The target is a CYTH domain protein from the Terrabacteria group.

Target sequence: MATSIEIEAKALLTQKDYIKVLRHFKLDVVDGFIQKNYYIDTENRDLRNQGLSLRVRRLNGYNMSFKLPMAEGLLEKTQTLTREQFEDFESHGKFPEGDISNFIESLYINPCDLKIIATLTTLRILQDYEDLTLAIDENRYGETQDYELEMEATSMKKAQHLLKKVCDEVGIVYKENHTSKQKRAMDALSVVK

Starting minibinder sequence: MSDELEKFLKKAAKKDGLDPRLVEVLRDFLEDADGDGDITVETIKELIEIILKQKKKAKKKRN

The predicted pose of the binder on its target:
């Protein structure tokens, strides 16, 4: 288990600009890896209504992350799950025990009411840039596909500065993204099939 | 979590009338943060504020 403050800047990309980023860094999709996100909330969105988020990310295992808004960045608590723990949750609604479950109970939210609300698959390419790492993401959820850059740093000013520098070097407009993958995936559920 | 942060957590939780079990929950939630210095007294204040807001909402629903 780990606890940290996550501070990151994000930029939305068009497909054309995503391709420009790949060309600039001499990358292609074989340099990336696939991760799947399972976004978790109650039917009434009790976590989202407080700006809280909960997910399990599948990438060489299952990692549950709980995020809370701070003055700068997000407090992130991560808990590794076994395959059995995830499958018990996915199939039977048995939320994994641990510090995240205990904290959620302290918010007067019953962990038994938590379920997978939405999923999102990301093809992520990591590129070293100065002393940081640039994440280049292609996301798919429901019928939607979008693209973004993420830059995590020790301050928002540094994250935004370097992300803008990347966009300037590639020759694309830095379009700030303030809407999380989770919010986008969950909002896409409003589309009736 | 450092001794200084733990003392602050206990003091702040007592000031706001939070259950001693909640102090333990928060301590466990923050346990592995001390090594990189990300967690501060402001982090603890913000967590307690989130809890207090939710406690207020839960009381409202019951009334």
């Amino acid at each position: 288990m780990a606890t940290s403050i996550e501070i990151e800047a994000k930029a939305l990309l068009t497909q054309k600009d995503y391709i420009k980023v790949l060309r600039h860094f001499k990358l292609d999709v074989v340099d990336g890896f696939i991760q799947k996100n399972y976004y978790i909330d109650t039917e009434n969105r009790d976590l989202r209504n407080q700006g809280l988020s909960l997910r399990v990310r599948r990438l060489n295992g299952y990692n549950m992350s709980f995020k809370l808004p701070m003055a700068e960045g997000l407090l992130e608590k991560t808990q590794t799950l076994t395959r059995e723990q995830f499958e018990d949750f996915e199939s039977h609604g048995k939320f994994p025990e641990g510090d995240i479950s205990n904290f959620i109970e302290s918010l007067y939210i019953n962990p038994c009411d938590l379920k997978i609300i939405a999923t999102l698959t990301t093809l992520r390419i990591l590129q070293d840039y100065e002393d940081l790492t640039l994440a280049i993401d292609e996301n798919r959820y429901g019928e939607t596909q979008d693209y973004e850059l993420e830059m995590e740093a020790t301050s928002m000013k540094k994250a935004q500065h370097l992300l803008k520098k990347v966009c300037d070097e590639v020759g694309i407009v830095y379009k700030e993204n303030h809407t999380s993958k989770q919010k986008r995936a969950m909002d896409a559920l409003s589309v009736v099939k | 979590m450092s001794d200084e942060l733990e003392k602050f957590l206990k003091k702040a939780a007592k000031k706001d009338g939070l259950d001693p079990r909640l102090v333990e929950v928060l301590r466990d939630f923050l346990e592995d943060a001390d090594g990189d210095g990300d967690i501060t007294v402001e982090t603890i204040k913000e967590l307690i504020e989130i809890i207090l807001k939710q406690k207020k909402k839960a009381k409202k629903k019951r009334n």

Every structure and outcome described here is computed, not measured.

Q: In the first trial, how do the swaps D38Q and Q54I alter the binder's interaction with the target?

A: The predicted interaction is about the same, so the starting design remains the incumbent, the best design so far. Like the aspartate before it, binder Gln38 rests against target Ile5 and hydrogen-bonds to its backbone. In the binder's third helix, Ile54 gives up hydrogen bonds to target Gln50 and Leu107 but reaches Leu52, possibly an even trade.

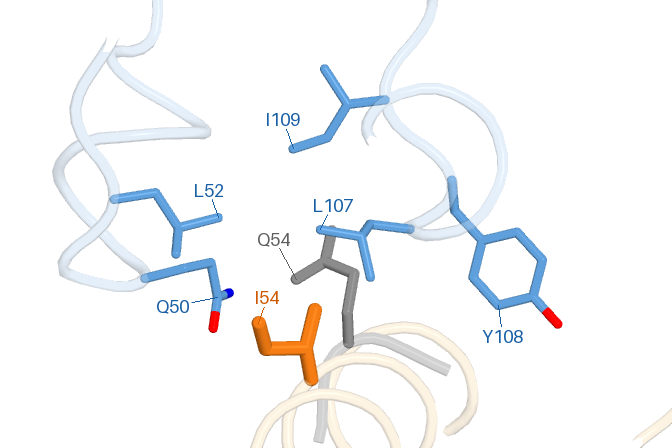
Q54I near target Gln50, Leu52 and Leu107, with the old side chain gray, the new one orange and target residues blue. In every panel, a dashed line is a polar contact in that particular model; the text counts only contacts that most of the models share.

Q: Is the variant with A33Q and D38V better, worse or tied?

A: Far worse, by prediction. These binder loop positions originally touch target Thr3 and Ile5. The variant cannot be placed reliably on the target, so its contacts offer no explanation.

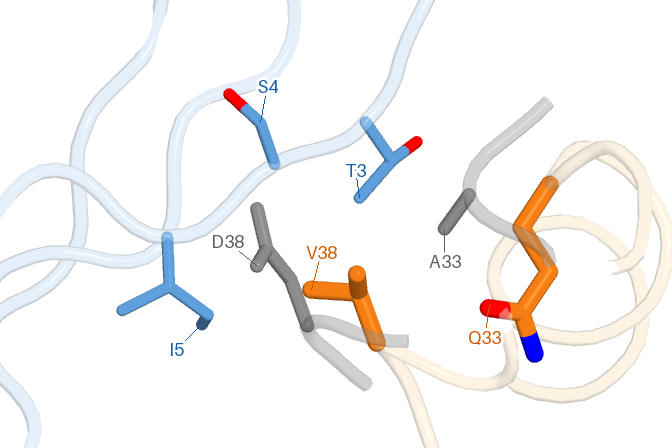
D38V and A33Q beside target Thr3, Ser4 and Ile5.

Q: Do L26F and L47E undermine what the incumbent does well?

A: Yes, severely: no dependable binding mode is predicted. The leucines, in the binder's second and third helices, both lean on target Phe103. Extra bulk or a buried charge may suit that oily patch poorly.

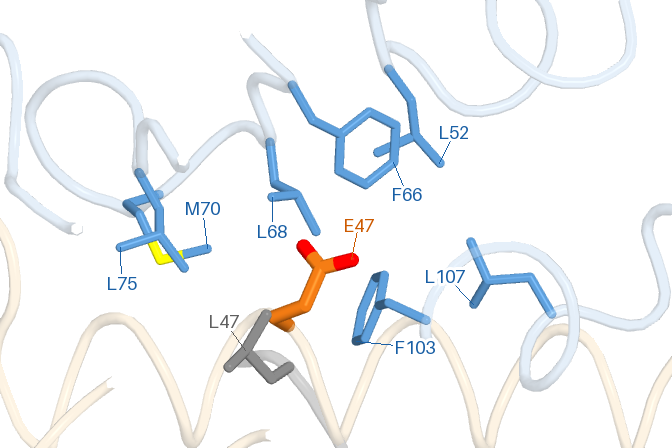
L47E laid onto the incumbent's pose, near target Leu68, Leu75 and Phe103.

Q: Do D28N, F29H and D32F make this a weaker binder?

A: Yes, it is predicted to be far weaker, and its placement is uncertain. In the incumbent's second helix, Phe29 nestles among target Phe66, Leu68, Lys77 and Phe103. A more polar histidine may fit there badly, though the other swaps could also contribute.

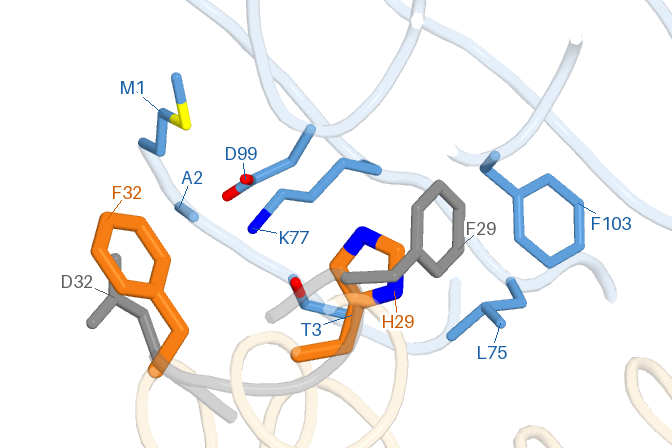
F29H and D32F laid onto the incumbent's pose, near target Thr3, Lys77 and Phe103.

Q: What do E46M and K55S do to the interaction?

A: It is greatly diminished in the prediction. In the incumbent's third helix, Glu46 hydrogen-bonds to the backbone of target Ala71, and binder Lys55 lies against target Tyr108. Either contact might suffer, but the modelled complex is too uncertain to tell.

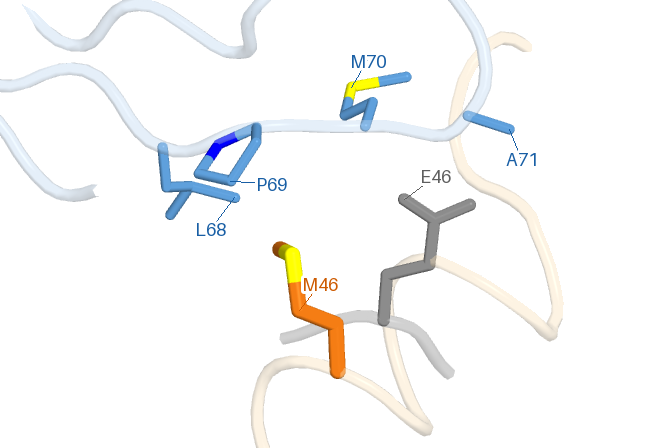
E46M beside target Pro69, Met70 and Ala71.

Q: Which tag fits V25I, A33V and Q54I together: better, worse or tie?

A: Better, as computed, and all three enter the incumbent. Binder Ile25 keeps target Asn102 and Phe103 and adds Ser106, while binder Val33 leaves target Thr3 and only grazes Met1. Binder Ile54 sits against target Gln50 and Leu107 without the former hydrogen bonds. Fuller packing at position 25 may help, but no swap is isolated.

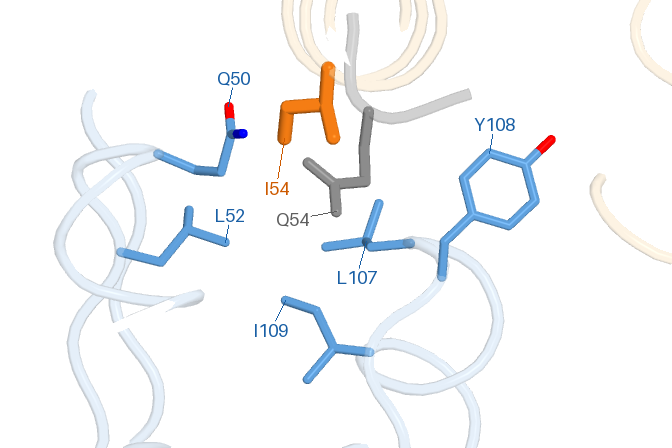
Q54I among target Gln50, Leu52 and Leu107.

Q: Do L22K and A58V undercut the new incumbent?

A: Yes, heavily, with no trustworthy arrangement predicted. Binder Leu22 only brushes target Ser106, and binder Ala58 meets target Tyr108. These modest contacts do not explain so large a loss.

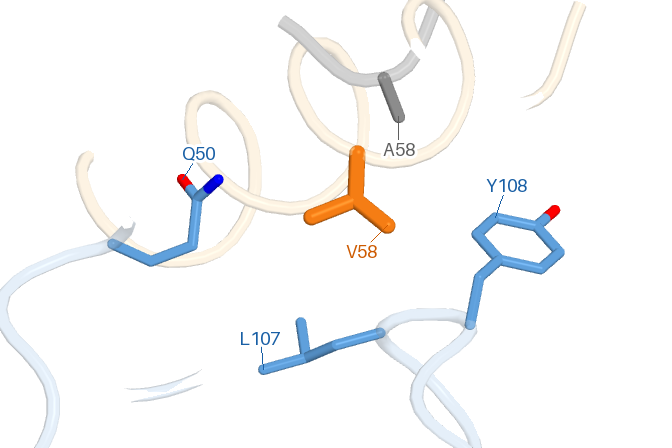
A58V near target Gln50, Leu107 and Tyr108.

Q: Is binding weaker with F29M, I50V and K55R?

A: Yes, it is expected to be weaker. Binder Met29 touches target Thr3 but loses the ring's contacts with target Phe66, Lys77 and Phe103, along with its backbone hydrogen bonds. Binder Val50 still meets target Leu68. Binder Arg55 adds a hydrogen bond to the backbone of target Ser106, apparently too little to compensate.

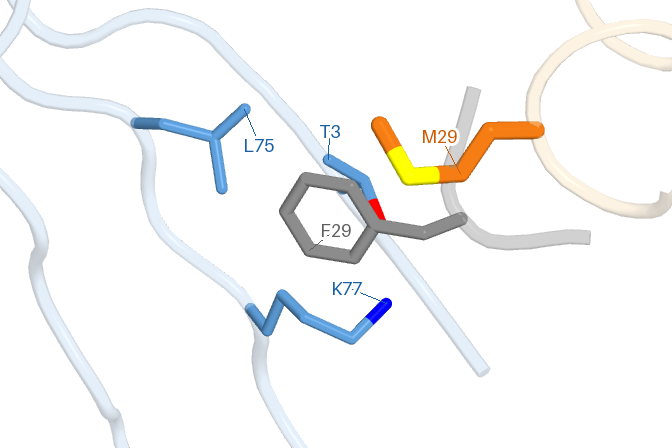
F29M near target Thr3, Leu75 and Lys77, with the old binder laid onto the new pose.

Q: How does the interaction respond to E46F and L47M?

A: It is predicted to fall off sharply, leaving the binder's position unresolved. Binder Glu46 normally bonds to the backbone of target Ala71, and binder Leu47 fits against target Leu68 and Leu75. A phenylalanine side chain cannot supply that hydrogen bond, which is one possible cause.

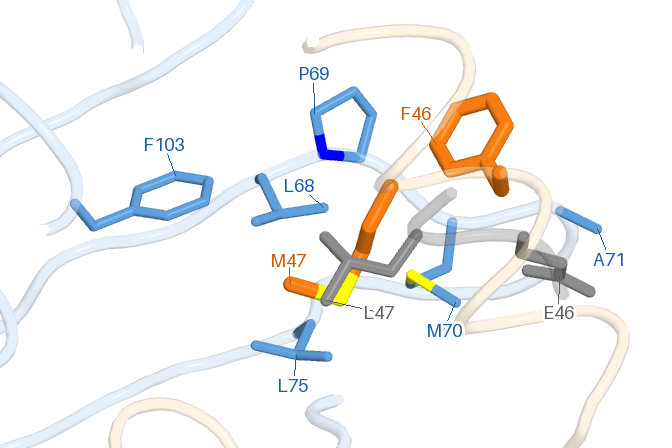
L47M and E46F near target Leu68, Met70, Ala71 and Leu75.

Q: Does the trial of F29D, D32Q and I54R come out better, worse or tied?

A: Worse, according to the prediction. Binder Asp29 forms a salt bridge with target Lys77, while binder Gln32 and Arg54 hydrogen-bond to the backbones of target Thr3 and Gln50, respectively. However, binder positions 26 and 29 both lose target Phe103, suggesting that these polar links cannot replace nonpolar packing.

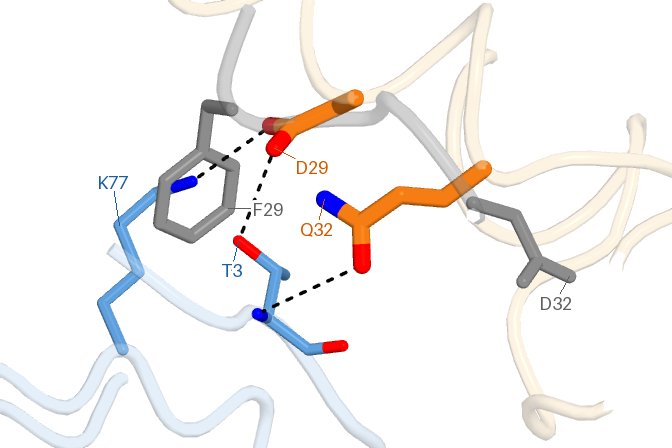
F29D and D32Q near target Thr3 and Lys77, with the old binder laid onto the new pose.

Q: Do K57R and A58L erode the incumbent's strengths?

A: No, they are predicted to build on them, and both are kept. Late in the binder's third helix, Arg57 hydrogen-bonds to target Gln50, which lysine hardly reaches. Binder Leu58 spans target Gln50, Tyr108 and Ile109, where alanine meets only Tyr108. Longer reach plausibly helps at either position.

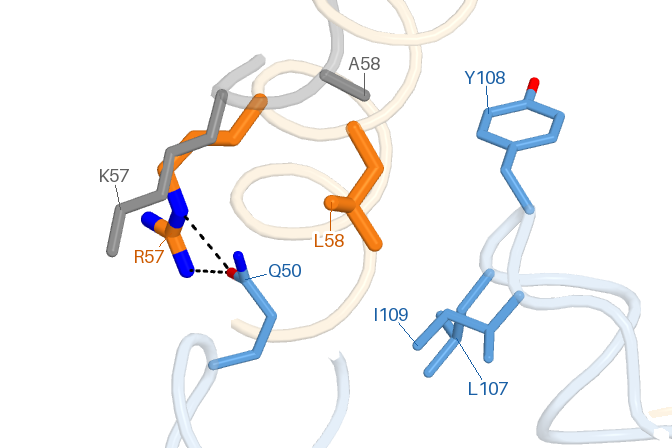
A58L and K57R beside target Gln50, Tyr108 and Ile109.

Q: Does D28R weaken the binder's hold on the target?

A: No, the computed hold is stronger, and the swap is carried forward. Asp28, in the binder's second helix, puts a negative charge near target Asp99. Arginine lies against that residue and forms a salt bridge, while keeping the backbone hydrogen bond to target Lys77. Turning repulsion into attraction is the likely benefit.

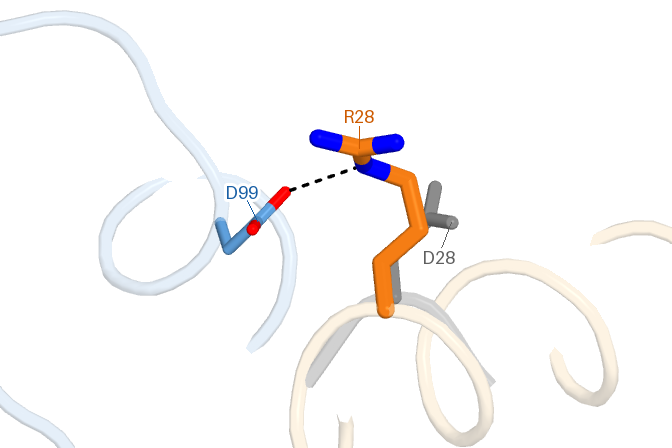
D28R beside target Asp99.

Q: How does K55A alter the interaction?

A: The modelled interaction is diminished. Binder Lys55 hydrogen-bonds to the backbone of target Ser106 and stretches along Leu107 and Tyr108, whereas alanine retains only Tyr108. The position seems to need length, a hydrogen-bond donor or both.

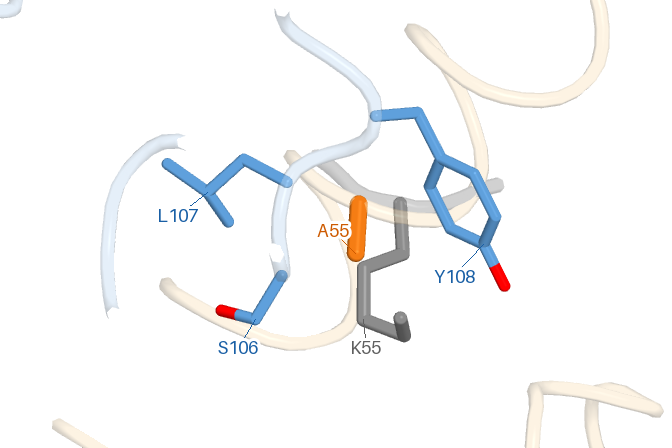
K55A beside target Ser106, Leu107 and Tyr108.

Q: Would you tag D19S, D38Q and I51L as better, worse or a tie?

A: Better in the prediction, making this variant the incumbent. Leu51, in the binder's third helix, bridges target Phe103 and Leu107, where isoleucine meets only Phe103. Binder Gln38 keeps the backbone bond to target Ile5 and adds packing against Ser4 and Ile5. Binder Ser19 makes no lasting target contact. The credit cannot be divided.

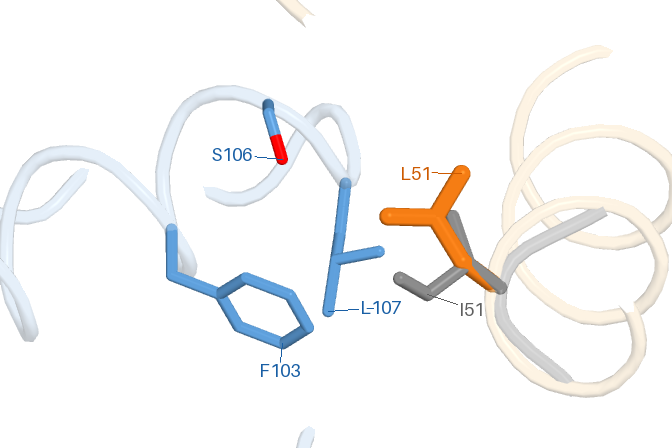
I51L near target Phe103, Ser106 and Leu107.

Q: Do F8L, L26I and K55A undermine this incumbent?

A: Yes, by a large predicted margin. Binder Ile26 loses target Phe103, and binder Ala55 loses the bond to target Ser106 and only skims Leu107 and Tyr108. Position 8, in the binder's first helix, has no persistent target contact, so any effect there is probably indirect.

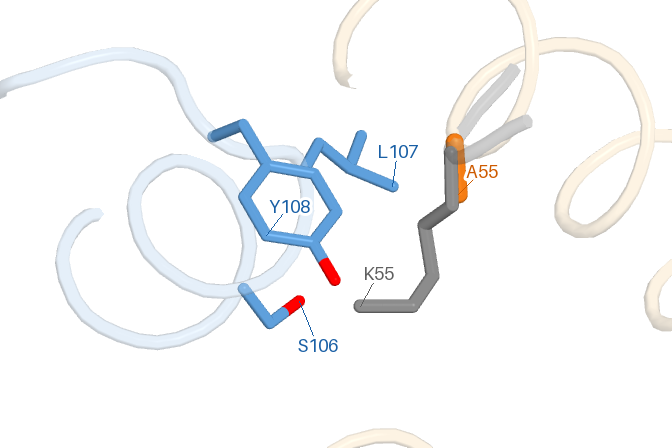
K55A with target Ser106, Leu107 and Tyr108.

Q: Do F8L, F29M and V41L yield a weaker binder?

A: Yes, a much weaker one is predicted. Binder Met29 keeps target Thr3 and Phe103 but loses Phe66, Leu68, Leu75 and Lys77, as well as the backbone hydrogen bonds. Binder positions 8 and 41 do not steadily engage the target, though they might affect the binder's fold.

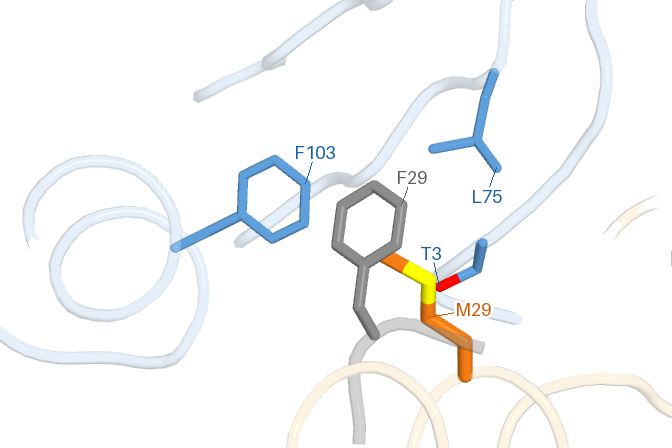
F29M near target Thr3, Leu75 and Phe103, with the old binder laid onto the new pose.

Q: What happens to the interaction with F29M, G35A and I50K?

A: It is computed to be greatly diminished. Binder Met29 retains more packing here, yet still lacks target Phe66, Leu68 and the backbone hydrogen bonds. Binder Lys50 brings a charge against nonpolar target Pro69 and Met70, which may add a cost. Ala35, in a binder loop, has no stable target contact.

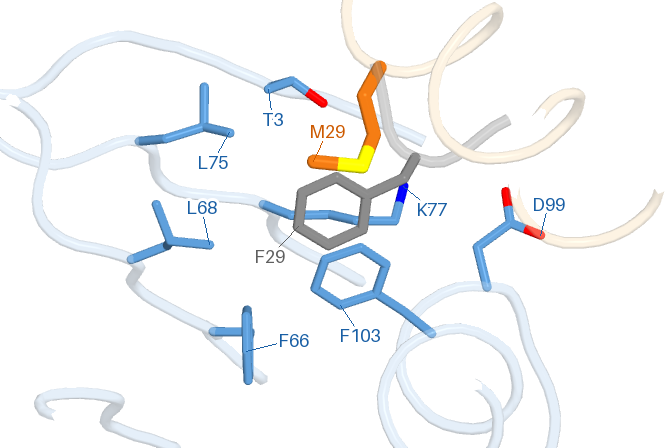
F29M among target Thr3, Phe66, Leu68, Lys77 and Phe103.

Q: On the present incumbent, is K55A alone better, worse or tied?

A: Far worse, as modelled. Binder Ala55 scarcely reaches target Ser106, Leu107 and Tyr108. Distant backbone bonds also vanish, from binder Arg28 to target Lys77 and from binder Phe29 to target Thr3, suggesting that the lysine helps seat the whole binder.

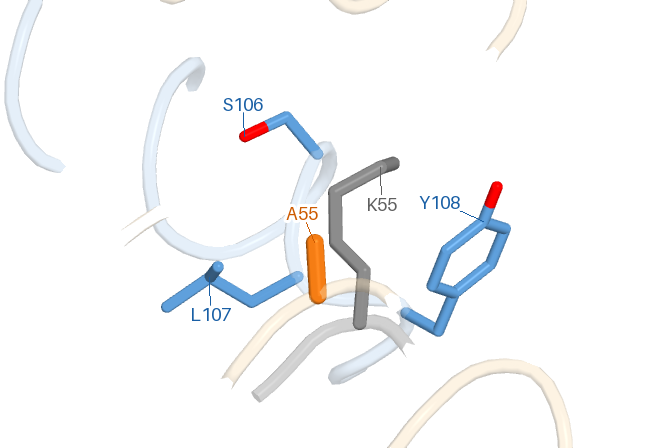
K55A next to target Ser106, Leu107 and Tyr108.

The best design overall carries D19S, V25I, D28R, A33V, D38Q, I51L, Q54I, K57R and A58L. It is predicted to be far better than the start, with a confidently modelled interface.

Final sequence: MSDELEKFLKKAAKKDGLSPRLVEILRRFLEDVDGDGQITVETIKELIEILLKIKKRLKKKRN

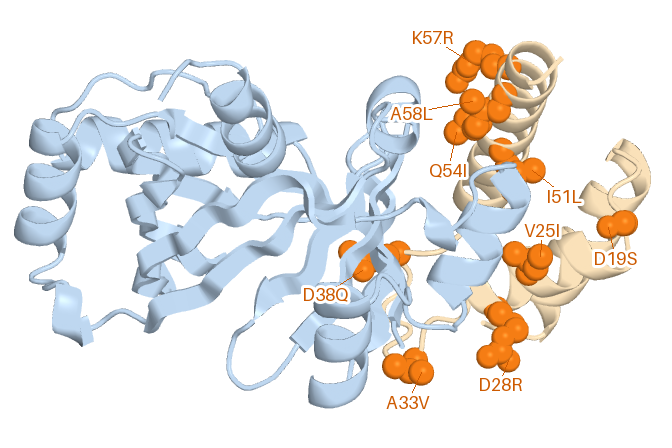
The final complex, with the target pale blue, the binder pale orange and side chains that differ from the start as orange spheres.

The predictions favor a nonpolar core built around binder Phe29, which meets target Phe66, Leu68, Leu75 and Phe103 and makes backbone hydrogen bonds with Thr3 and Lys77. Aliphatic binder residues at 25, 26, 47 and 51 also cover target Phe103, and those at 54 and 58 extend the packing toward target Leu52, Leu107 and Ile109.

Among polar residues, the clearest support is for binder Arg28 opposite target Asp99 and binder Lys55 reaching the backbone of target Ser106, since both were tested alone. Binder Gln38, Glu46 and Arg57 add hydrogen bonds, though their evidence comes from combined swaps. The predictions disfavor aspartate at binder position 28 and alanine at 55. They also disfavor every combination tried that replaces binder Leu26, Phe29, Glu46 or Leu47.